Q: The target is small ribosomal subunit protein uS17: MAEGQTQVQETSKRKLRRLDQGVVIADGRNKTIKVAVEYMVKHSRYNKYLRKQITHHVHDEQNEAKIGDTVEIMECRPISKTKNWRMVRVLKKAEV

The starting minibinder is: HHHHEESEEEREALIIQLDILMDQFDYLNDEHKRKVKRFDKEAEERGGYVSKEEEEEYYEMQSIYLEKRQALMKKIVKVMEKLDQ

This is the structural model for those sequences.
């Protein structure tokens, strides 16, 4: 049992984090952006397909991302009650 | 008459294509969900310890999934737009 504790350097206790990507739809809060992730769902009636989105509150430490940017995000420990994602990088800047 | 039949055949082909693309989309998402669960289960069996190699594989898998998902979404949207014309 003690040997498991001494092996931290090579293998460490790490929570595997989810990645996602989406478009910034709000950037008015300090170090916080809102990111929309799109997906498709099949409507139960008449085989209709719908575009749907989920929004996340995402931590942006450097206030780097702007509305319209496509960003990669990663799950993290809750920074606040509603913010449990952080910005990893901007994948594509918005076209002006 | 031939003009009408070609347009109707084209629309029917688009509907079939949309169904195929949506099946691929569902399969991709289900496959990804199973892979994530497998990684989580294996890490749990080791008491939450993950090697650097396993961590890199996990994030590589997710990057590939996101890329494939985006490509499928673009195809699906394009077909849906043609059907709305």
């Amino acid at each position: 049992m003690a040997e498991g504790q001494t092996q931290v350097q090579e293998t460490s206790k790490r929570k595997l984090r989810r990645l996602d990507q989406g478009v910034v739809i709000a950037d008015g809060r300090n170090k916080t952006i809102k990111v929309a992730v799109e997906y498709m769902v099949k409507h139960s009636r008449y085989n209709k397909y719908l575009r749907k989105q989920i929004t996340h509150h995402v931590h942006d430490e450097q206030n780097e991302a702007k509305i319209g940017d496509t960003v990669e995000i990663m799950e993290c420990r809750p920074i606040s009650k509603t913010k449990n994602w952080r910005m990893v990088r901007v994948l594509k800047k918005a076209e002006v | 008459h031939h003009h009408h039949e070609e347009s109707e055949e084209e629309r029917e082909a688009l509907i079939i294509q949309l169904d195929i693309l949506m099946d691929q989309f569902d399969y991709l998402n289900d496959e990804h969900k199973r892979k994530v669960k497998r990684f989580d289960k294996e890490a749990e069996e080791r008491g939450g310890y993950v090697s650097k190699e396993e961590e890199e594989e996990y994030y590589e898998m997710q990057s590939i999934y996101l890329e494939k998902r985006q490509a499928l979404m673009k195809k699906i949207v394009k077909v849906m737009e043609k059907l709305d014309q």

All structures and outcomes here are predictions, with no measured affinities behind them.

What does Tyr49Gly/Leu66Gln do to the binder?

A: It ranks worse than the start, which remains the template. Gly49 loses the ring's packing against target Ser12 and Lys13. Gln66 hydrogen-bonds to the backbone of target Leu19 but gives up leucine's packing against Leu19 and Gln21. Either loss could be responsible.

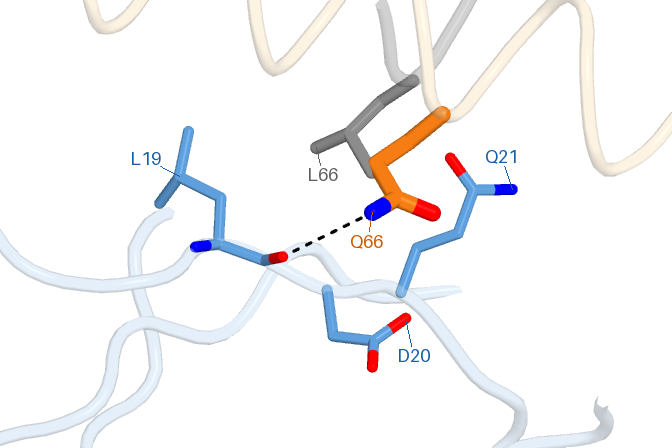
Leu66Gln beside target Leu19, Asp20 and Gln21, with the old side chain gray, the new one orange and target residues blue. Here and below, any dashes link polar atoms that lie close in one sampled model; the text follows the consensus of the predictions, so the two can differ.

Q: What about Leu66Asp/Val77Leu?

A: Computed binding goes down sharply. In the template, Leu66 lies against target Leu19, Asp20 and Gln21, and Val77 against target Arg51. The variant cannot be placed reliably, so repulsion between Asp66 and target Asp20 is only a possible cause.

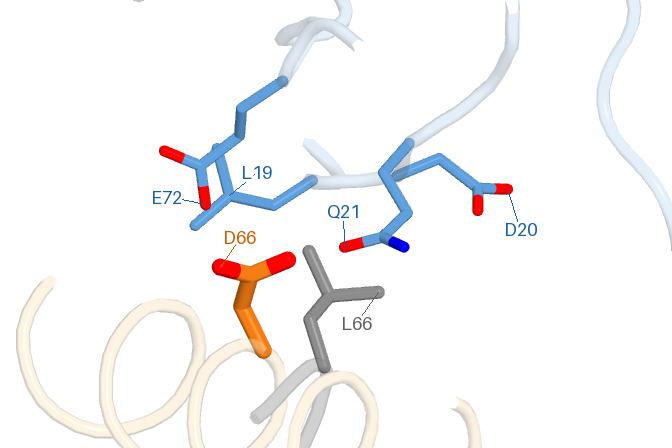
Leu66Asp with target Leu19, Asp20 and Gln21.

Q: And Val50Leu/Glu55Lys?

A: The ranking is about level, so the template stays. Leu50 still meets target Leu16 but loses the backbone hydrogen bond to Ser12. Lys55 trades a salt bridge with target Arg14 for a hydrogen bond to the Lys13 backbone, perhaps compensating.

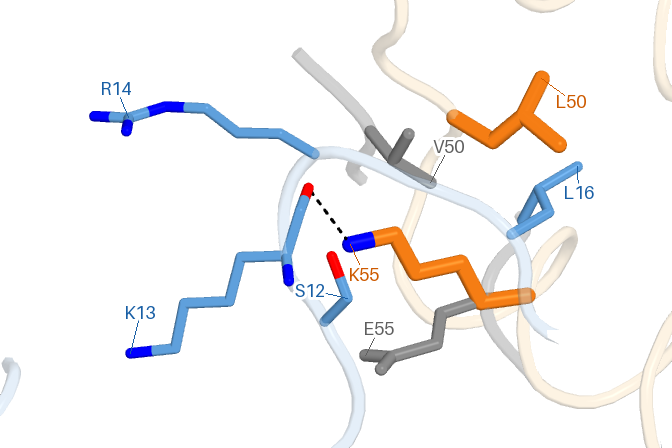
Val50Leu/Glu55Lys with target Ser12, Lys13, Arg14 and Leu16.

Q: How does Phe25Val/Val50Trp fare?

A: The predicted effect is negative. Trp50 preserves the loop's contacts with target Ser12 and Leu16, while Val25, in the first helix, no longer reaches target Met40. That loss may matter, though the substitutions are not separated.

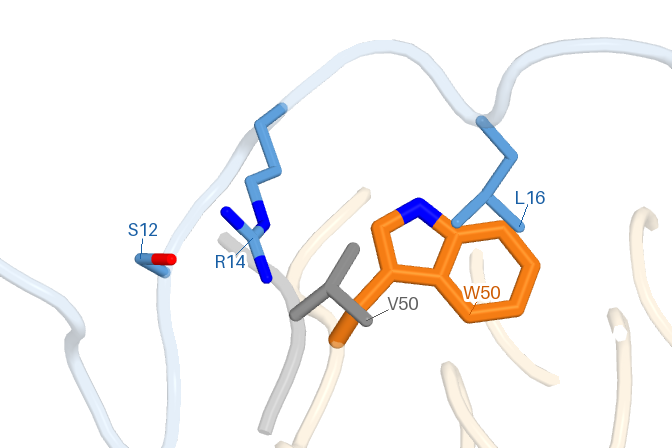
Val50Trp with target Ser12, Arg14 and Leu16.

Q: What comes of Tyr49Asp/Tyr59Trp?

A: The modelled interface improves, and this design becomes the template. Trp59, in the second helix, drops a hydrogen bond to the target's Arg17 backbone, keeps Leu19 and Met74, and adds Val88. Asp49 has no stable partner, while binder Asp26 gains a salt bridge to target Lys42. Broader hydrophobic coverage may help, but neither substitution alone can be credited.

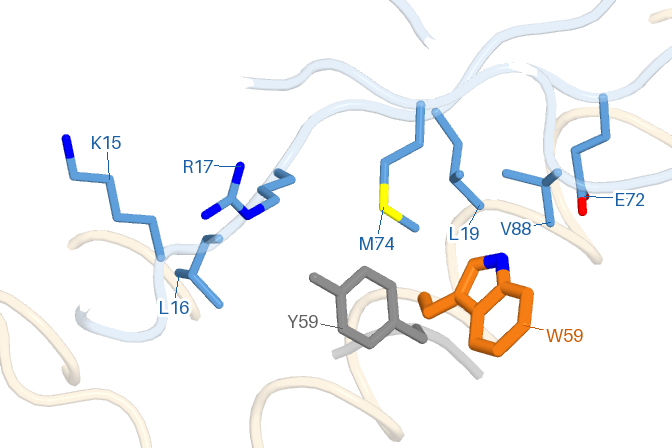
Tyr59Trp with target Arg17, Leu19, Met74 and Val88.

Q: What happens with Phe25Ile/Val50Ile?

A: Computed binding is essentially unchanged, and the template stands. Ile50 keeps valine's contacts with target Arg14, Lys15 and Leu16. Ile25 loses target Met40 and Tyr49, but binder Met22 and Asp19, respectively, pick them up, which may offset the loss.

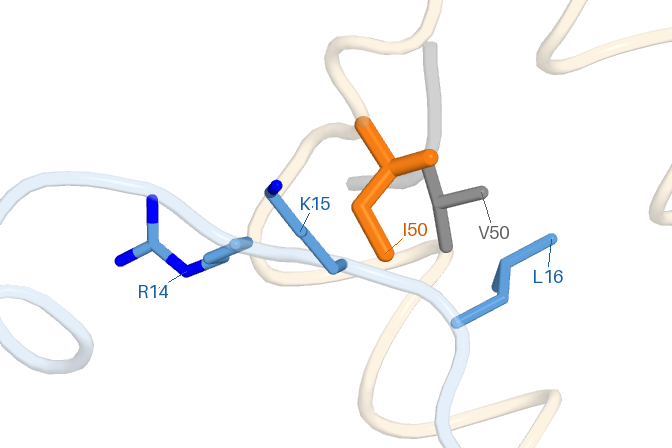
Val50Ile with target Arg14, Lys15 and Leu16.

Q: And Glu54Asp/Gln70Asn?

A: The predicted effect is neutral, and neither is kept. Both side chains shorten without changing character: Asp54 still only grazes target Leu16, and Asn70 retains the hydrogen bond to target Gln21.

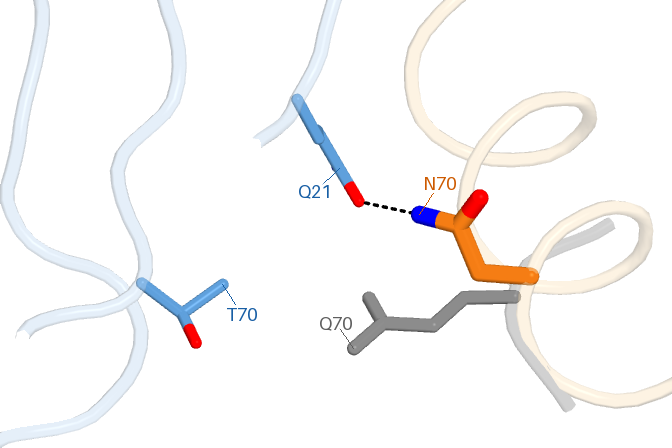
Gln70Asn with target Gln21 and Thr70.

Q: How about Asp49Gln/Gln62Asp?

A: It ranks far worse, with no dependable bound structure. The template's Asp49 has no lasting contact, but Gln62 hydrogen-bonds to the target backbone at Arg17 and Leu19. Aspartate is shorter and lacks the amide donor, so it probably cannot do the same.

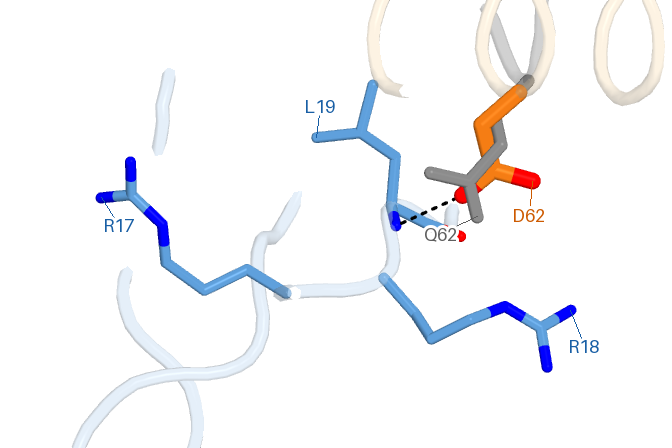
Gln62Asp with target Arg17, Arg18 and Leu19.

Q: What does Glu12Ala/Gln62Tyr do?

A: The modelled interface deteriorates greatly. Binder position 12 has no regular partner either way. Tyr62 still rests against target Arg18 and Leu19, but glutamine's backbone hydrogen bonds vanish, and binder Val50 loses target Arg14 and Leu16. Packing alone seems insufficient at 62.

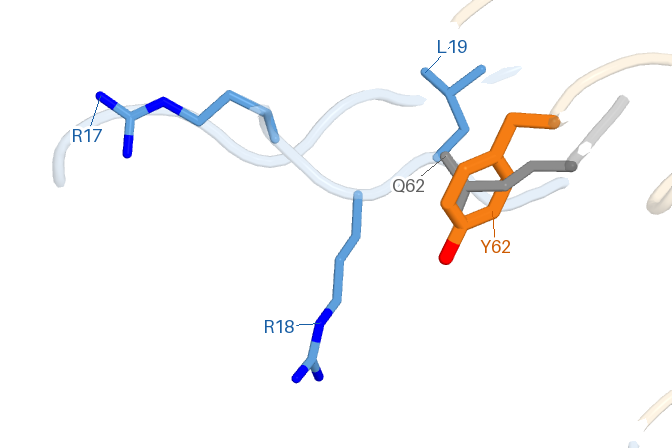
Gln62Tyr with target Arg17, Arg18 and Leu19.

Q: And Gln62Met/Gln70Val?

A: The predicted effect is strongly negative, and the binder's placement is uncertain. These nonpolar side chains cannot reproduce the hydrogen bonds from Gln62 to the target backbone or from Gln70 to target Gln21, which plausibly explains the drop.

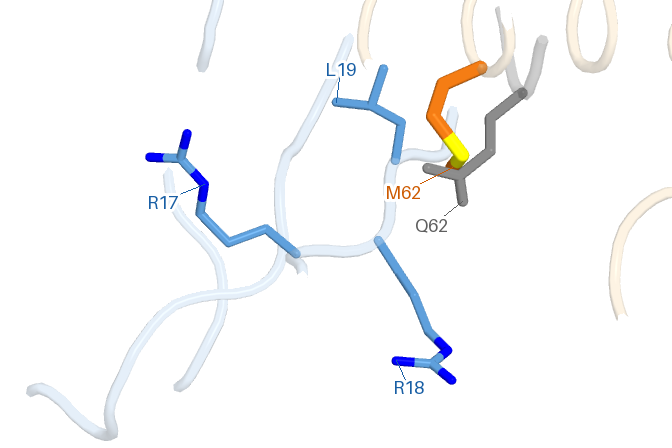
Gln62Met with target Arg17, Arg18 and Leu19.

Q: Where does Gly48Ala/Trp59Phe land?

A: It ranks worse than the template. Ala48, like glycine, only brushes target Arg14. Phe59 keeps target Leu19 and Met74 but exchanges Val88 for Arg17, and binder Glu55 moves its salt bridge from target Arg14 to Arg17. Either the different ring or a stiffer loop could be the cost.

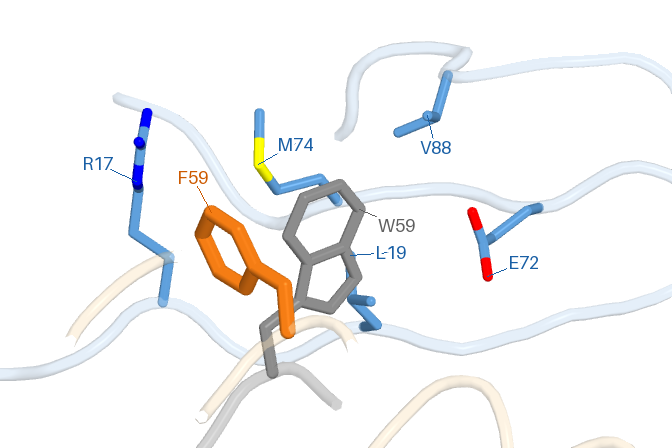
Trp59Phe with target Arg17, Leu19, Met74 and Val88.

Q: What about Trp59Phe/Leu66Ser?

A: Computed binding goes down steeply, leaving no trustworthy complex. Phe59 accompanies a milder drop in the previous design, so suspicion falls on Ser66, probably too small and polar to replace leucine against target Leu19, Asp20 and Gln21.

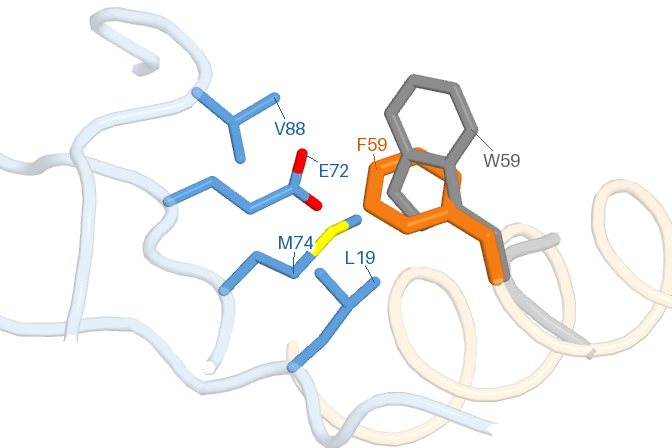
Trp59Phe laid onto the earlier design's pose, with target Leu19, Met74 and Val88.

Q: And Tyr58Met/Leu66Asn?

A: This design ranks far worse. Met58 maintains the contact with target Leu16. Asn66 hydrogen-bonds to the target's Leu19 backbone but retains leucine's packing only at Gln21, and binder Val50 and Lys52 lose target Arg14. A polar bond again appears a poor exchange for leucine's fit.

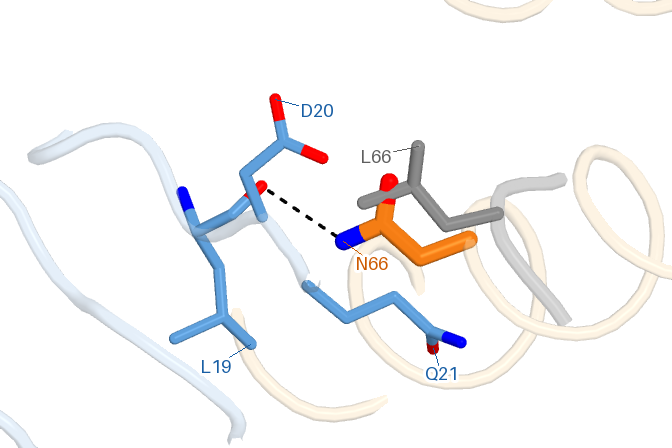
Leu66Asn with target Leu19, Asp20 and Gln21.

Q: How does Gln62Lys/Met73Ser do?

A: The predicted effect is heavily negative, and no bound arrangement is convincing. Lys62 would replace the backbone-binding amide with a positive charge near target Arg17 and Arg18. Ser73 would likely forfeit methionine's packing along target Glu38, Tyr39 and Met40.

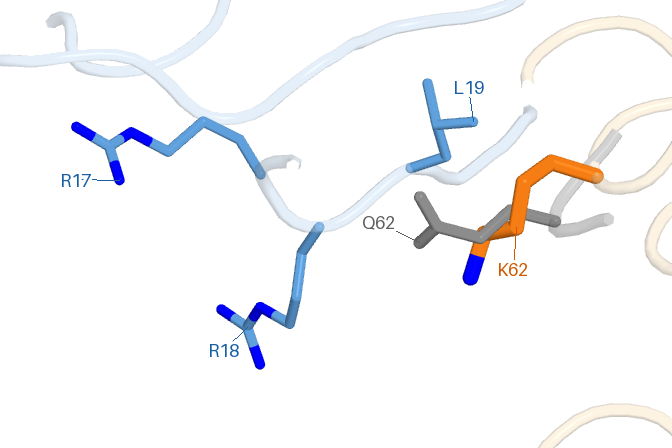
Gln62Lys with target Arg17, Arg18 and Leu19.

Q: What follows from Trp59Tyr/Ile76Met?

A: Computed binding goes up, making this the template. The restored Tyr59 loses target Val88, keeps Leu19 and Met74, and now hydrogen-bonds to Glu72 and Arg89. Met76 touches target Tyr49 as well as isoleucine's partner Met40, and binder Glu81 gains a salt bridge to target Arg51. Both the hydroxyl and the longer side chain may contribute.

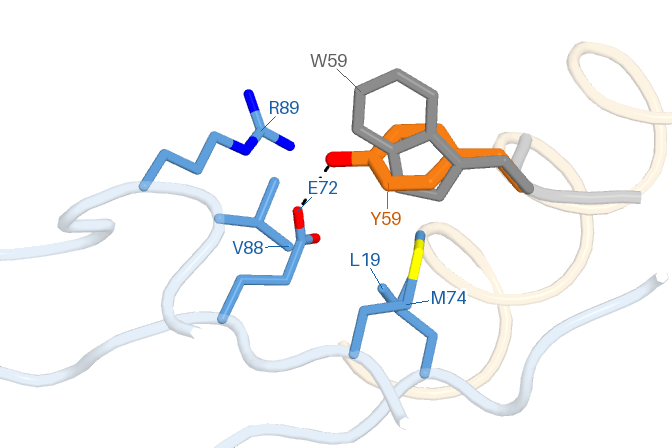
Trp59Tyr with target Leu19, Glu72, Met74, Val88 and Arg89.

Q: And Ile15Glu/Ser63Thr?

A: It ranks better and becomes the template. Binder position 15 makes no persistent contact before or after, and Thr63, like serine, only skims target Leu19 and Glu72. The contacts do not explain the gain.

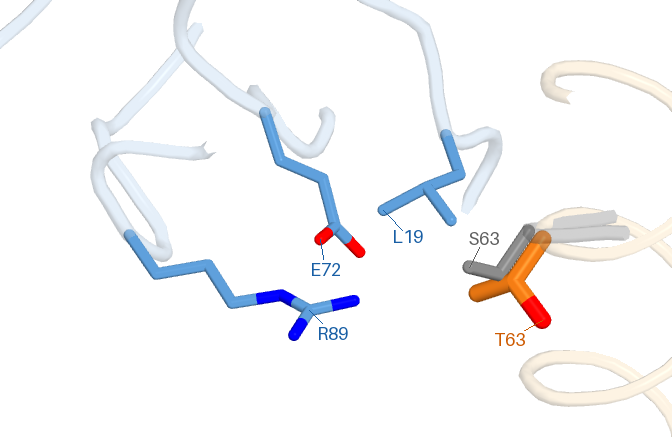
Ser63Thr with target Leu19, Glu72 and Arg89.

Q: What does Asp40Glu/Met80Leu do?

A: The modelled interface deteriorates, so neither is kept. Both positions go from marginal to definite contacts: Glu40 forms a salt bridge with target Arg18, and Leu80 meets target Arg51. However, binder Phe25 loses target Met40 and Tyr49, which may outweigh those gains.

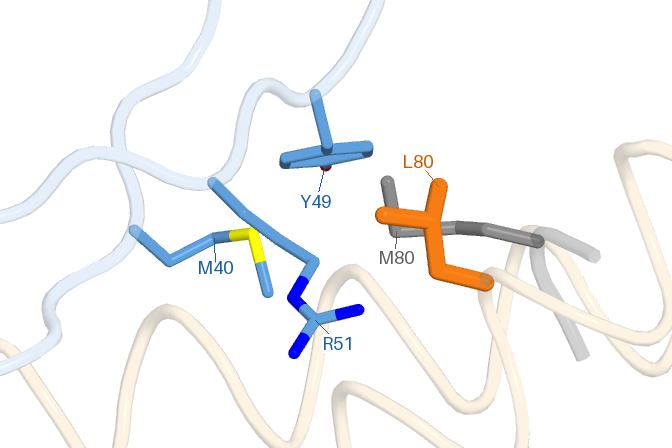
Met80Leu with target Met40, Tyr49 and Arg51.

Q: Which design is best overall?

A: The one carrying Ile15Glu/Tyr49Asp/Ser63Thr/Ile76Met, which ranks far better than the start and has a confidently predicted interface: HHHHEESEEEREALEIQLDILMDQFDYLNDEHKRKVKRFDKEAEERGGDVSKEEEEEYYEMQTIYLEKRQALMKKMVKVMEKLDQ

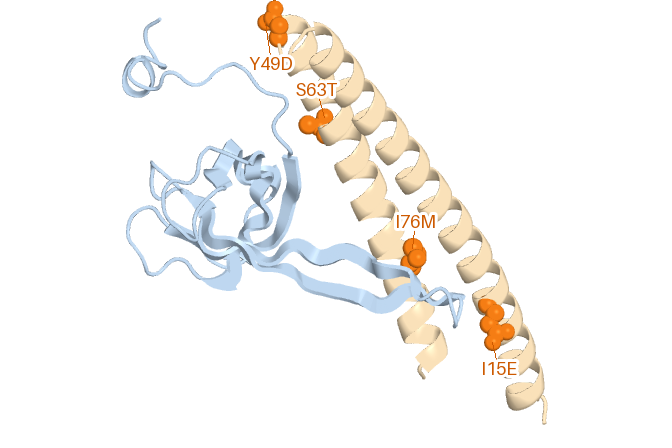
The final complex, with the target pale blue, the binder pale orange and side chains that differ from the start as orange spheres.

Q: What does this target want from a binder?

A: The predictions favor a helix presenting Gln62, an amide that bonds to the target backbone at Arg17 and Leu19, and Leu66, a hydrophobic side chain lying across target Leu19 to Gln21. Every design replacing either ranks worse, usually by far, although each also carries another substitution.

At binder position 59, they favor tyrosine or tryptophan against target Leu19 and Met74, with tyrosine also able to bond to Glu72. Bulky nonpolar binder residues, Phe25, Met73 and Met76, cover the patch around target Met40 and Tyr49, while the binder's Val50 and Tyr58 cover target Leu16. Binder Asp26, Glu55 and Arg69 supply opposite charges for target Lys42, Arg14 and Asp20, respectively.

Conservative changes at binder positions 50, 54 and 70 appear tolerated. The predictions argue against removing the amide at 62, putting polar or charged residues at 66, or giving up established packing for a new polar contact.